User: What is the target, and where does the nanobody sit on it?

Model: It is a rhamnan synthesis F family protein from Brachyspira, possibly a single domain. The site combines a largely hydrophobic strand with neighboring helices and loops. All structures and binding effects here are computed by a model, not measured.

User: The target sequence is: MKRLAIFAGYDKDNIIDDYVVYYIKELKKVADIVYVCNCNMLESELDKISSYCIHIINGRHGEYDFGSYKRGFIYVRNNKIIFDYDYLLLCNDSNFGPFIPFENMF

The starting nanobody is: QVQLVESGGGLVQAGGSLRLSCAASGATSSILVTTWFRQAPGKEREFVAAVFDMFGLTTYLPSVKGRFTISRDNAKNTVYLQMSSLKPEDTAVYYCGGSTGMVFSLRPNQDYWGQGTQVTVSS

Numbering is sequential along each chain. How do they meet?

Model: The binder's CDR3 pairs backbone to backbone with target Leu88 and Leu90. Its CDR2 lies against the target's helical residues from Phe66 to Arg77.

User: What does histidine in place of binder Arg107 do?

Model: It is predicted to diminish binding sharply. This CDR3 arginine forms a salt bridge with target Asp86 and hydrogen-bonds to target Phe83's backbone. The mutant has no reliable pose, but shorter, mostly neutral histidine probably cannot replace that bridge.

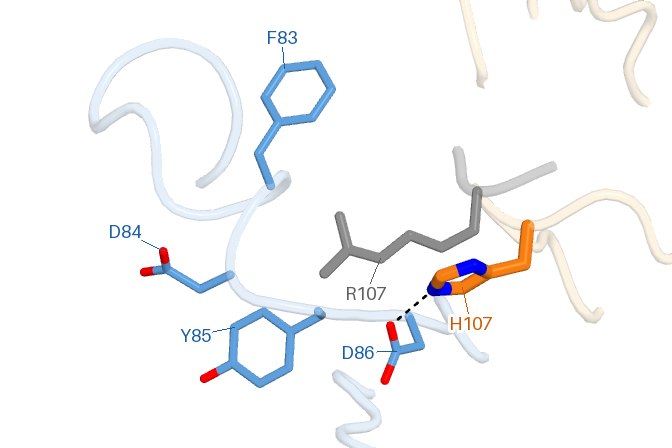
Histidine in place of Arg107 near target Phe83 and Asp86, with the old side chain gray, the new orange and the target blue. Each close-up shows one of several predicted models, with close polar atoms joined by dashes; the text goes by what most predictions agree on, which may be fewer bonds.

User: And alanine in place of Ser105?

Model: The predicted effect is strongly negative. In CDR3, serine touches target Tyr87 and hydrogen-bonds to target Asp86's backbone. Losing its hydroxyl may matter, though the mutant's placement is too uncertain to tell.

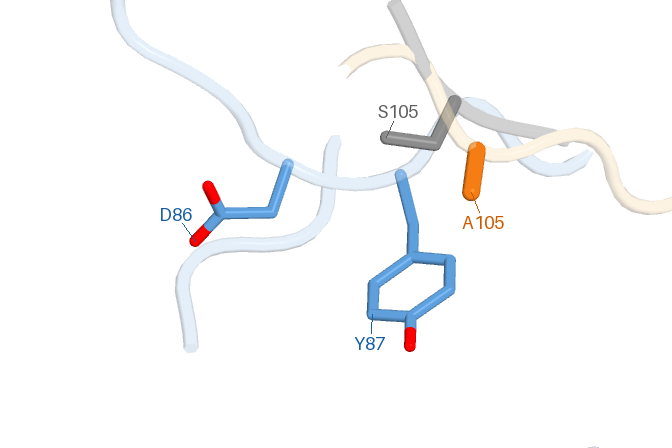
Alanine in place of Ser105, beside target Asp86 and Tyr87.

User: What about serine in place of Leu32, with isoleucine in place of Phe104?

Model: This mutant is superior by the score and becomes the running best. Position 32, in CDR1, makes no lasting target contact either way. In CDR3, isoleucine keeps phenylalanine's backbone bond to target Leu88 and its packing against Leu88 and Leu90. A smaller aliphatic group may suit those leucines, but neither swap can be credited alone.

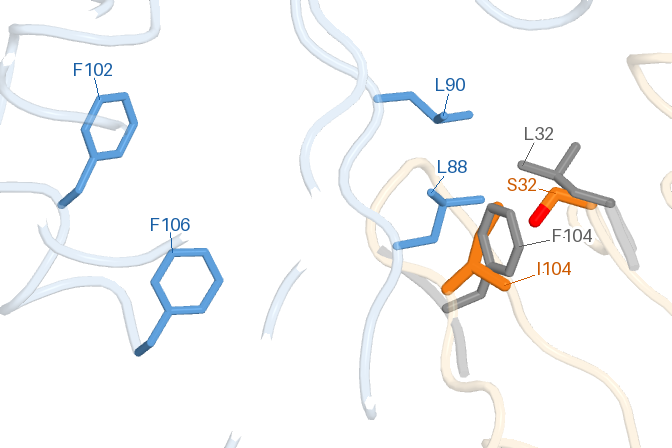
Isoleucine in place of Phe104 and serine in place of Leu32, with target Leu88 and Leu90.

User: Valine in place of Leu106?

Model: It is far inferior by the score. Both side chains reach from CDR3 to target Ile82, but the backbone bond to target Asp86 disappears, as does binder Arg107's bond to target Tyr85. Binder Ser105 regains a bond that the running best lacks. Valine's branching near the backbone may distort the pairing.

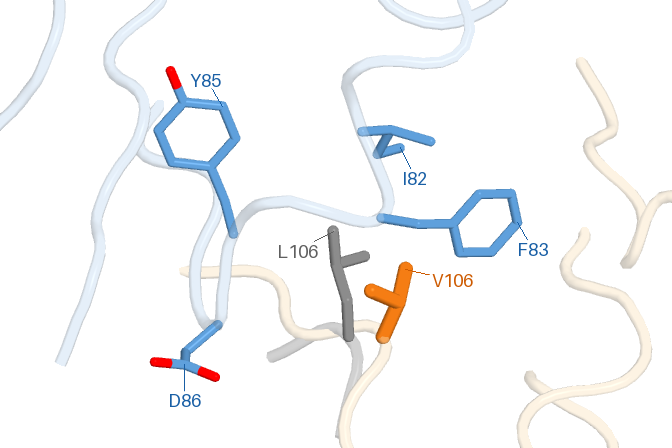
Valine in place of Leu106, near target Ile82, Tyr85 and Asp86.

User: Tyrosine in place of Leu57, plus tryptophan in place of Ile104?

Model: Together they are predicted to diminish binding greatly. In CDR2, tyrosine keeps leucine's contacts with target Lys70, Phe73 and Ile74. Tryptophan stays paired with target Leu88 but trades target Leu90 for Ile82. Added bulk at either position could be responsible.

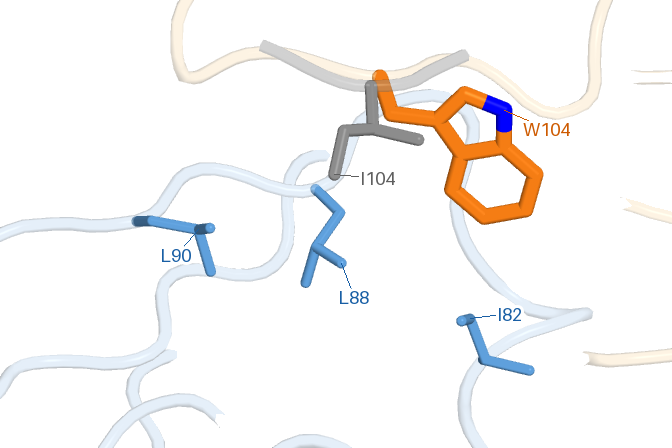
Tryptophan in place of Ile104, with target Ile82, Leu88 and Leu90.

User: Histidine in place of Ile104?

Model: The predicted effect is strongly negative, and no dependable pose emerges. A polar ring is probably a poor substitute for isoleucine against target Leu88 and Leu90.

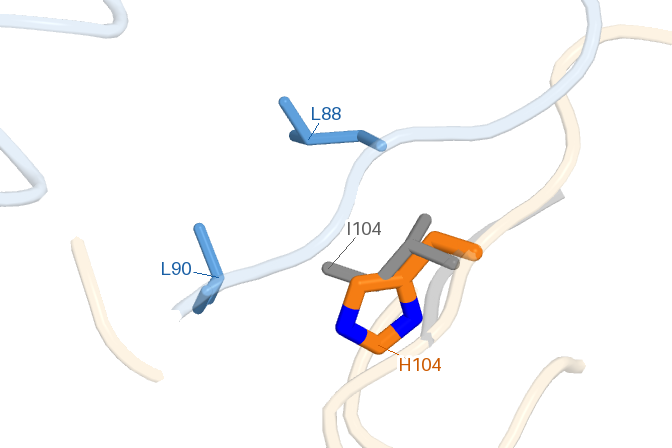
Histidine in place of Ile104, beside target Leu88 and Leu90.

User: How about leucine in place of Met102 and arginine in place of Leu106?

Model: These CDR3 swaps are predicted to boost binding, and both join the running best. Leucine keeps the backbone bond to target Leu90 but loses methionine's packing against target Tyr69 and Leu90. Arginine leaves target Ile82, retains the backbone bond to target Asp86 and adds a hydrogen bond to target Phe83's backbone. That bond may help, but CDR2 contacts also shift, and neither swap is isolated.

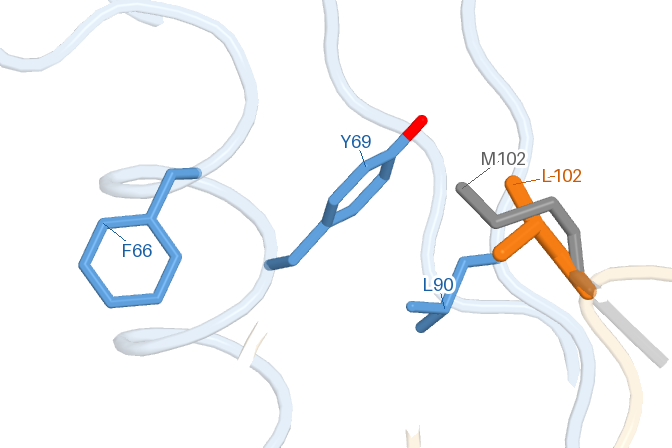
Leucine in place of Met102, with target Phe66, Tyr69 and Leu90.

User: Tryptophan in place of Leu102?

Model: By the score, it is far inferior. The backbone bond to target Leu90 persists, so the contacts leave the drop unexplained.

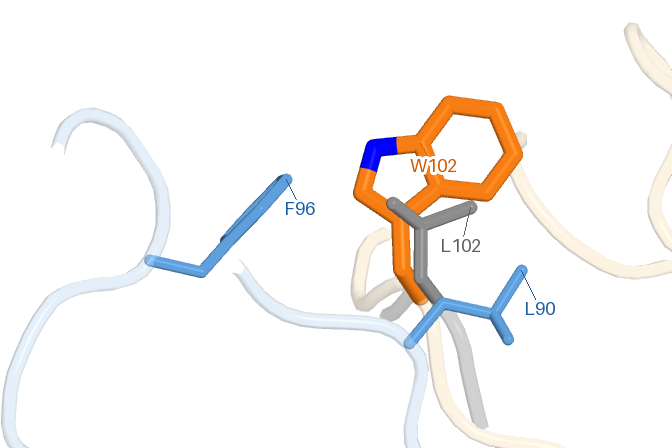
Tryptophan in place of Leu102, near target Leu90 and Phe96.

User: Threonine in place of Phe55?

Model: This is predicted to diminish binding steeply. The CDR2 phenylalanine rests against target Phe66, Tyr69 and Leu90. The mutant cannot be placed reliably; threonine may be too small and polar for that hydrophobic patch.

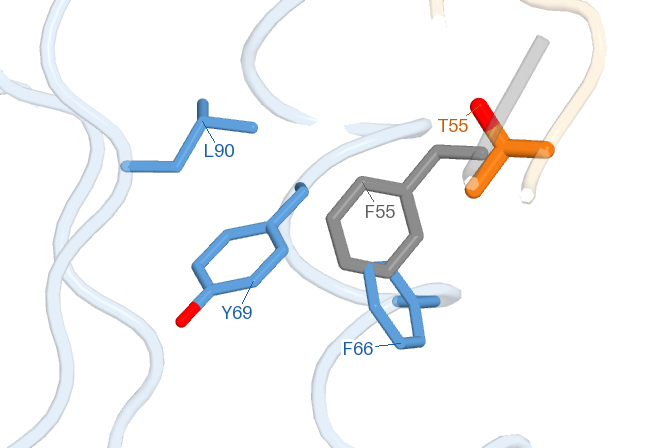
Threonine in place of Phe55, with target Phe66, Tyr69 and Leu90.

User: What does isoleucine in place of Thr59 do?

Model: Its predicted effect is negative. This CDR2 threonine only grazes target Phe73 and Ile82, whereas isoleucine presses against both, plus target Phe83 and Leu88. The extra contact brings no benefit, and why is unclear.

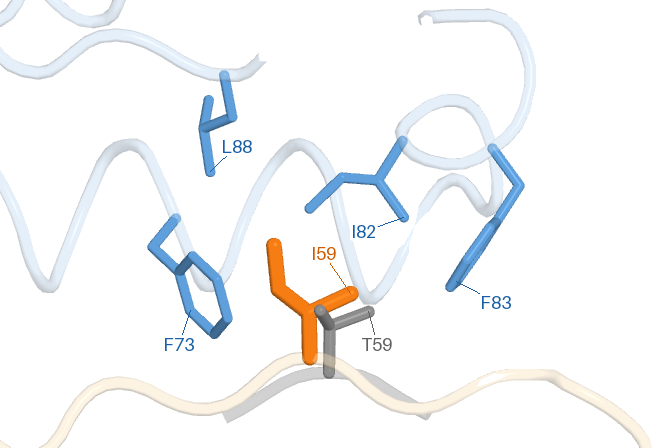
Isoleucine in place of Thr59, among target Phe73, Ile82, Phe83 and Leu88.

User: Methionine in place of Phe55, with asparagine in place of Arg106?

Model: The mutant is far inferior by the score, and its pose is uncertain. It gives up both the ring on the hydrophobic patch and the long side chain near target Phe83. Either loss could matter.

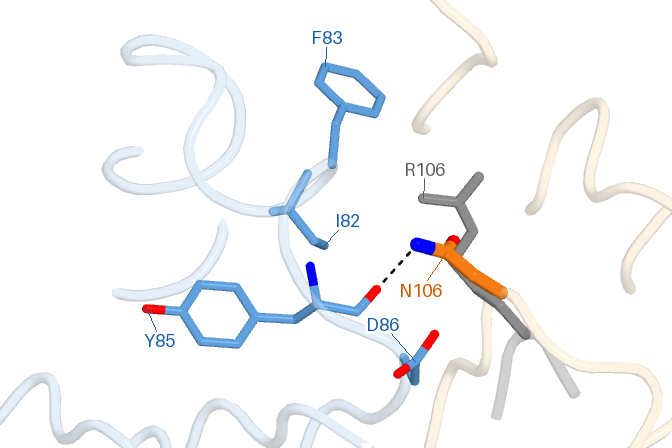
Asparagine in place of Arg106, near target Phe83 and Asp86.

User: Methionine in place of both Phe52 and Thr58?

Model: These CDR2 swaps have a large negative predicted effect. Phe52 lies against target Leu88 and Leu90, while binder Thr58 just brushes target Phe73. Losing the ring is a plausible cause, but there is no trustworthy pose or single swap to confirm it.

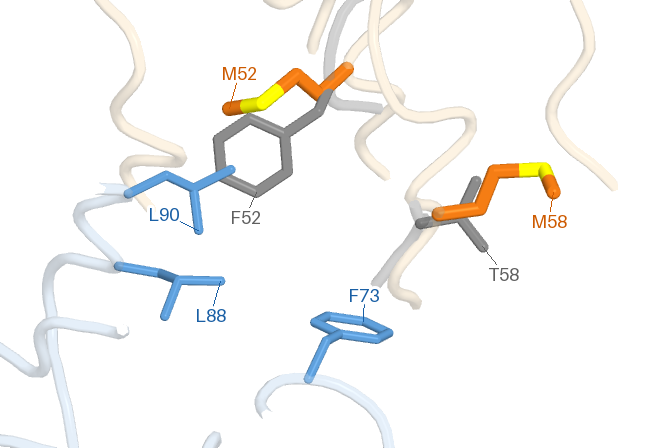
Methionine in place of Phe52 and Thr58, with target Phe73, Leu88 and Leu90.

User: Valine in place of Phe55, and glycine in place of Ser105?

Model: They are predicted to diminish binding severely, leaving no settled pose. Valine may fall short of the hydrophobic patch, or glycine may loosen CDR3 where serine meets target Tyr87.

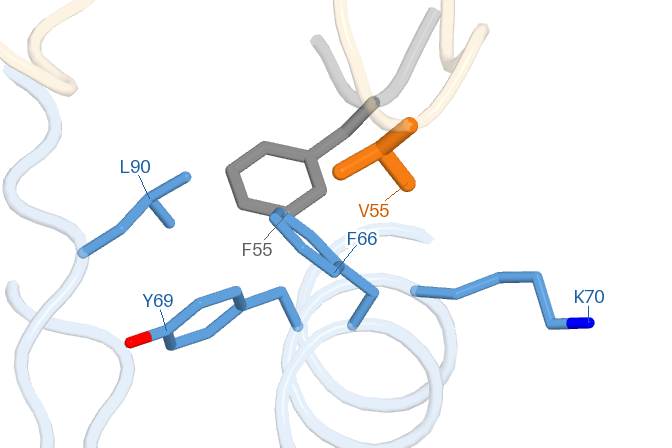
Valine in place of Phe55, near target Phe66, Tyr69 and Leu90.

User: Leucine in place of Phe55?

Model: This swap is predicted to boost binding and enters the running best. Of the ring's partners, leucine keeps only target Phe66, but binder Phe52 now meets target Phe73, and binder Thr59 settles against target Ile82. Leucine may keep enough hydrophobic reach while letting its neighbors fit more closely.

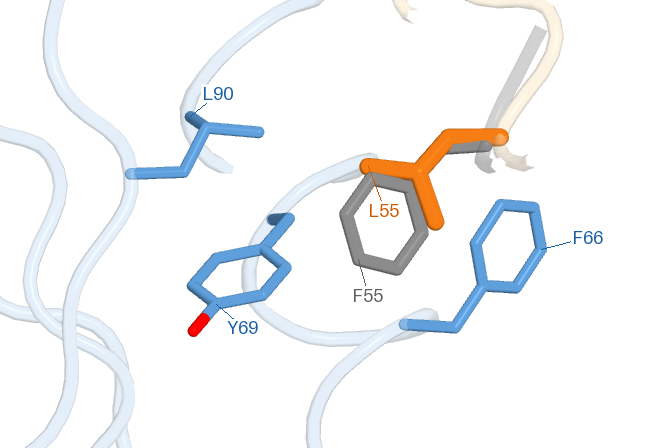
Leucine in place of Phe55, with target Phe66, Tyr69 and Leu90.

User: Aspartate in place of Asn109?

Model: The predicted effect is about neutral, so the running best keeps asparagine. Both residues hydrogen-bond from CDR3 to target Tyr87, and aspartate's added charge and packing bring no evident gain.

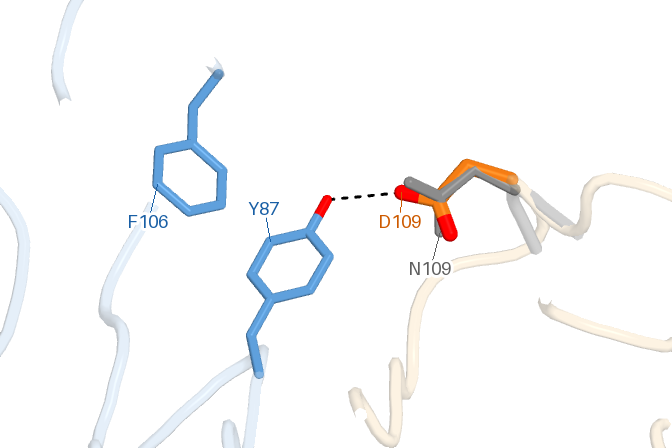
Aspartate in place of Asn109, near target Tyr87 and Phe106.

User: Tyrosine in place of both Leu55 and Val103?

Model: That mutant is inferior by the score. Tyr55 adds target Tyr69 and Leu90 to its contacts, while Tyr103, in CDR3, keeps target Tyr87 and Leu89 and adds target Phe106. Binder Phe52 and Thr59 lose the contacts gained with Leu55. A ring at 55 may hold them away, though either swap could be at fault.

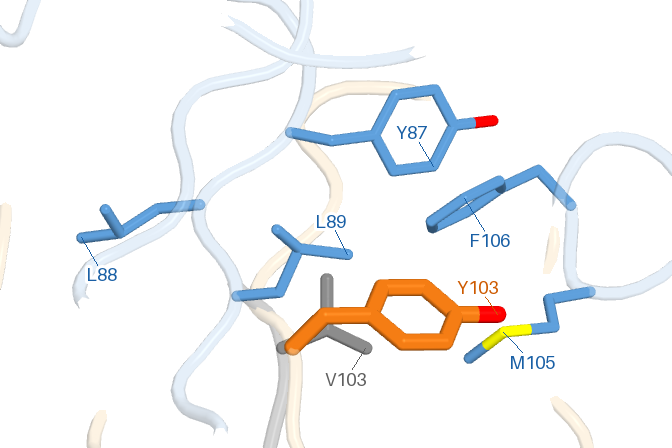
Tyrosine in place of Val103, with target Tyr87, Leu89 and Phe106.

User: Lysine in place of Ser99?

Model: The predicted effect is positive, making this the running best. Serine has no stable target contact, whereas lysine hydrogen-bonds from CDR3 to the backbone of target Phe106, which binder Val103 now also touches. Lysine's length probably supplies the reach. Phe106 ends the target sequence shown, so this contact could differ in a longer protein.

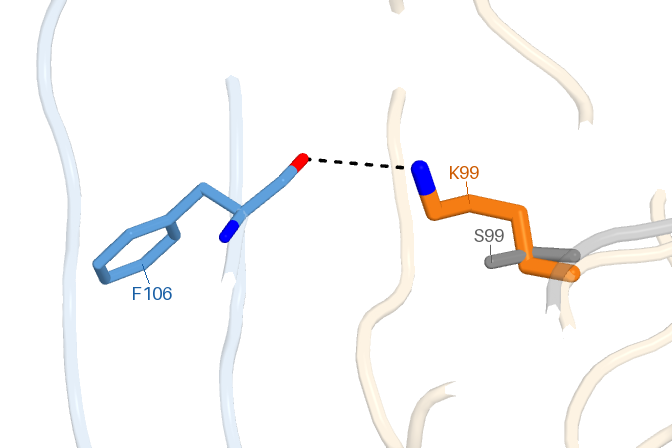
Lysine in place of Ser99, beside target Phe106.

User: Which design is best overall?

Model: That mutant, which is far superior to the start by the score and has a confidently predicted interface. It carries Ser32, Leu55, Lys99, Leu102, Ile104 and Arg106.

Its sequence is: QVQLVESGGGLVQAGGSLRLSCAASGATSSISVTTWFRQAPGKEREFVAAVFDMLGLTTYLPSVKGRFTISRDNAKNTVYLQMSSLKPEDTAVYYCGGKTGLVISRRPNQDYWGQGTQVTVSS

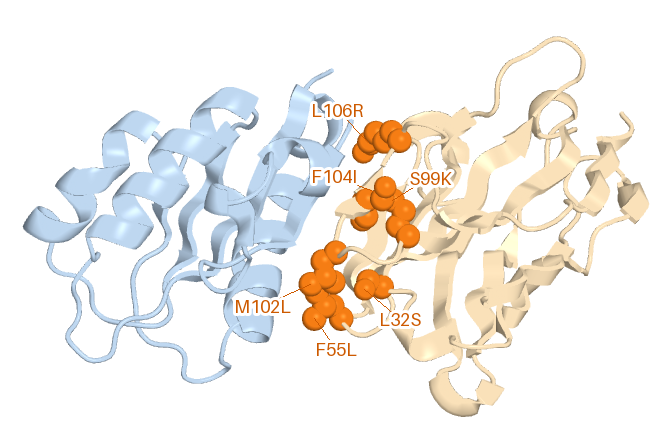
The whole final complex, with the target pale blue, the binder pale orange and side chains that differ from the start as orange spheres.

User: What does this target want from a binder?

Model: The predictions favor a CDR3 whose backbone at 102, 104 and 106 pairs with target Leu90, Leu88 and Asp86. They favor moderate aliphatic side chains at 102 to 104, serine at 105, lysine at 99 and arginines at 106 and 107, the latter bridging to target Asp86. The gains at 102, 104 and 106 come only from paired swaps.

In CDR2, they favor Phe52, Leu55 and Leu57 against the target's aromatic helical face, with threonine at 59. They disfavor tryptophan at 102, histidine at 104 or 107, alanine at 105, valine at 106, threonine at 55 and isoleucine at 59. Preserving the backbone pairing appears more useful than adding bulk.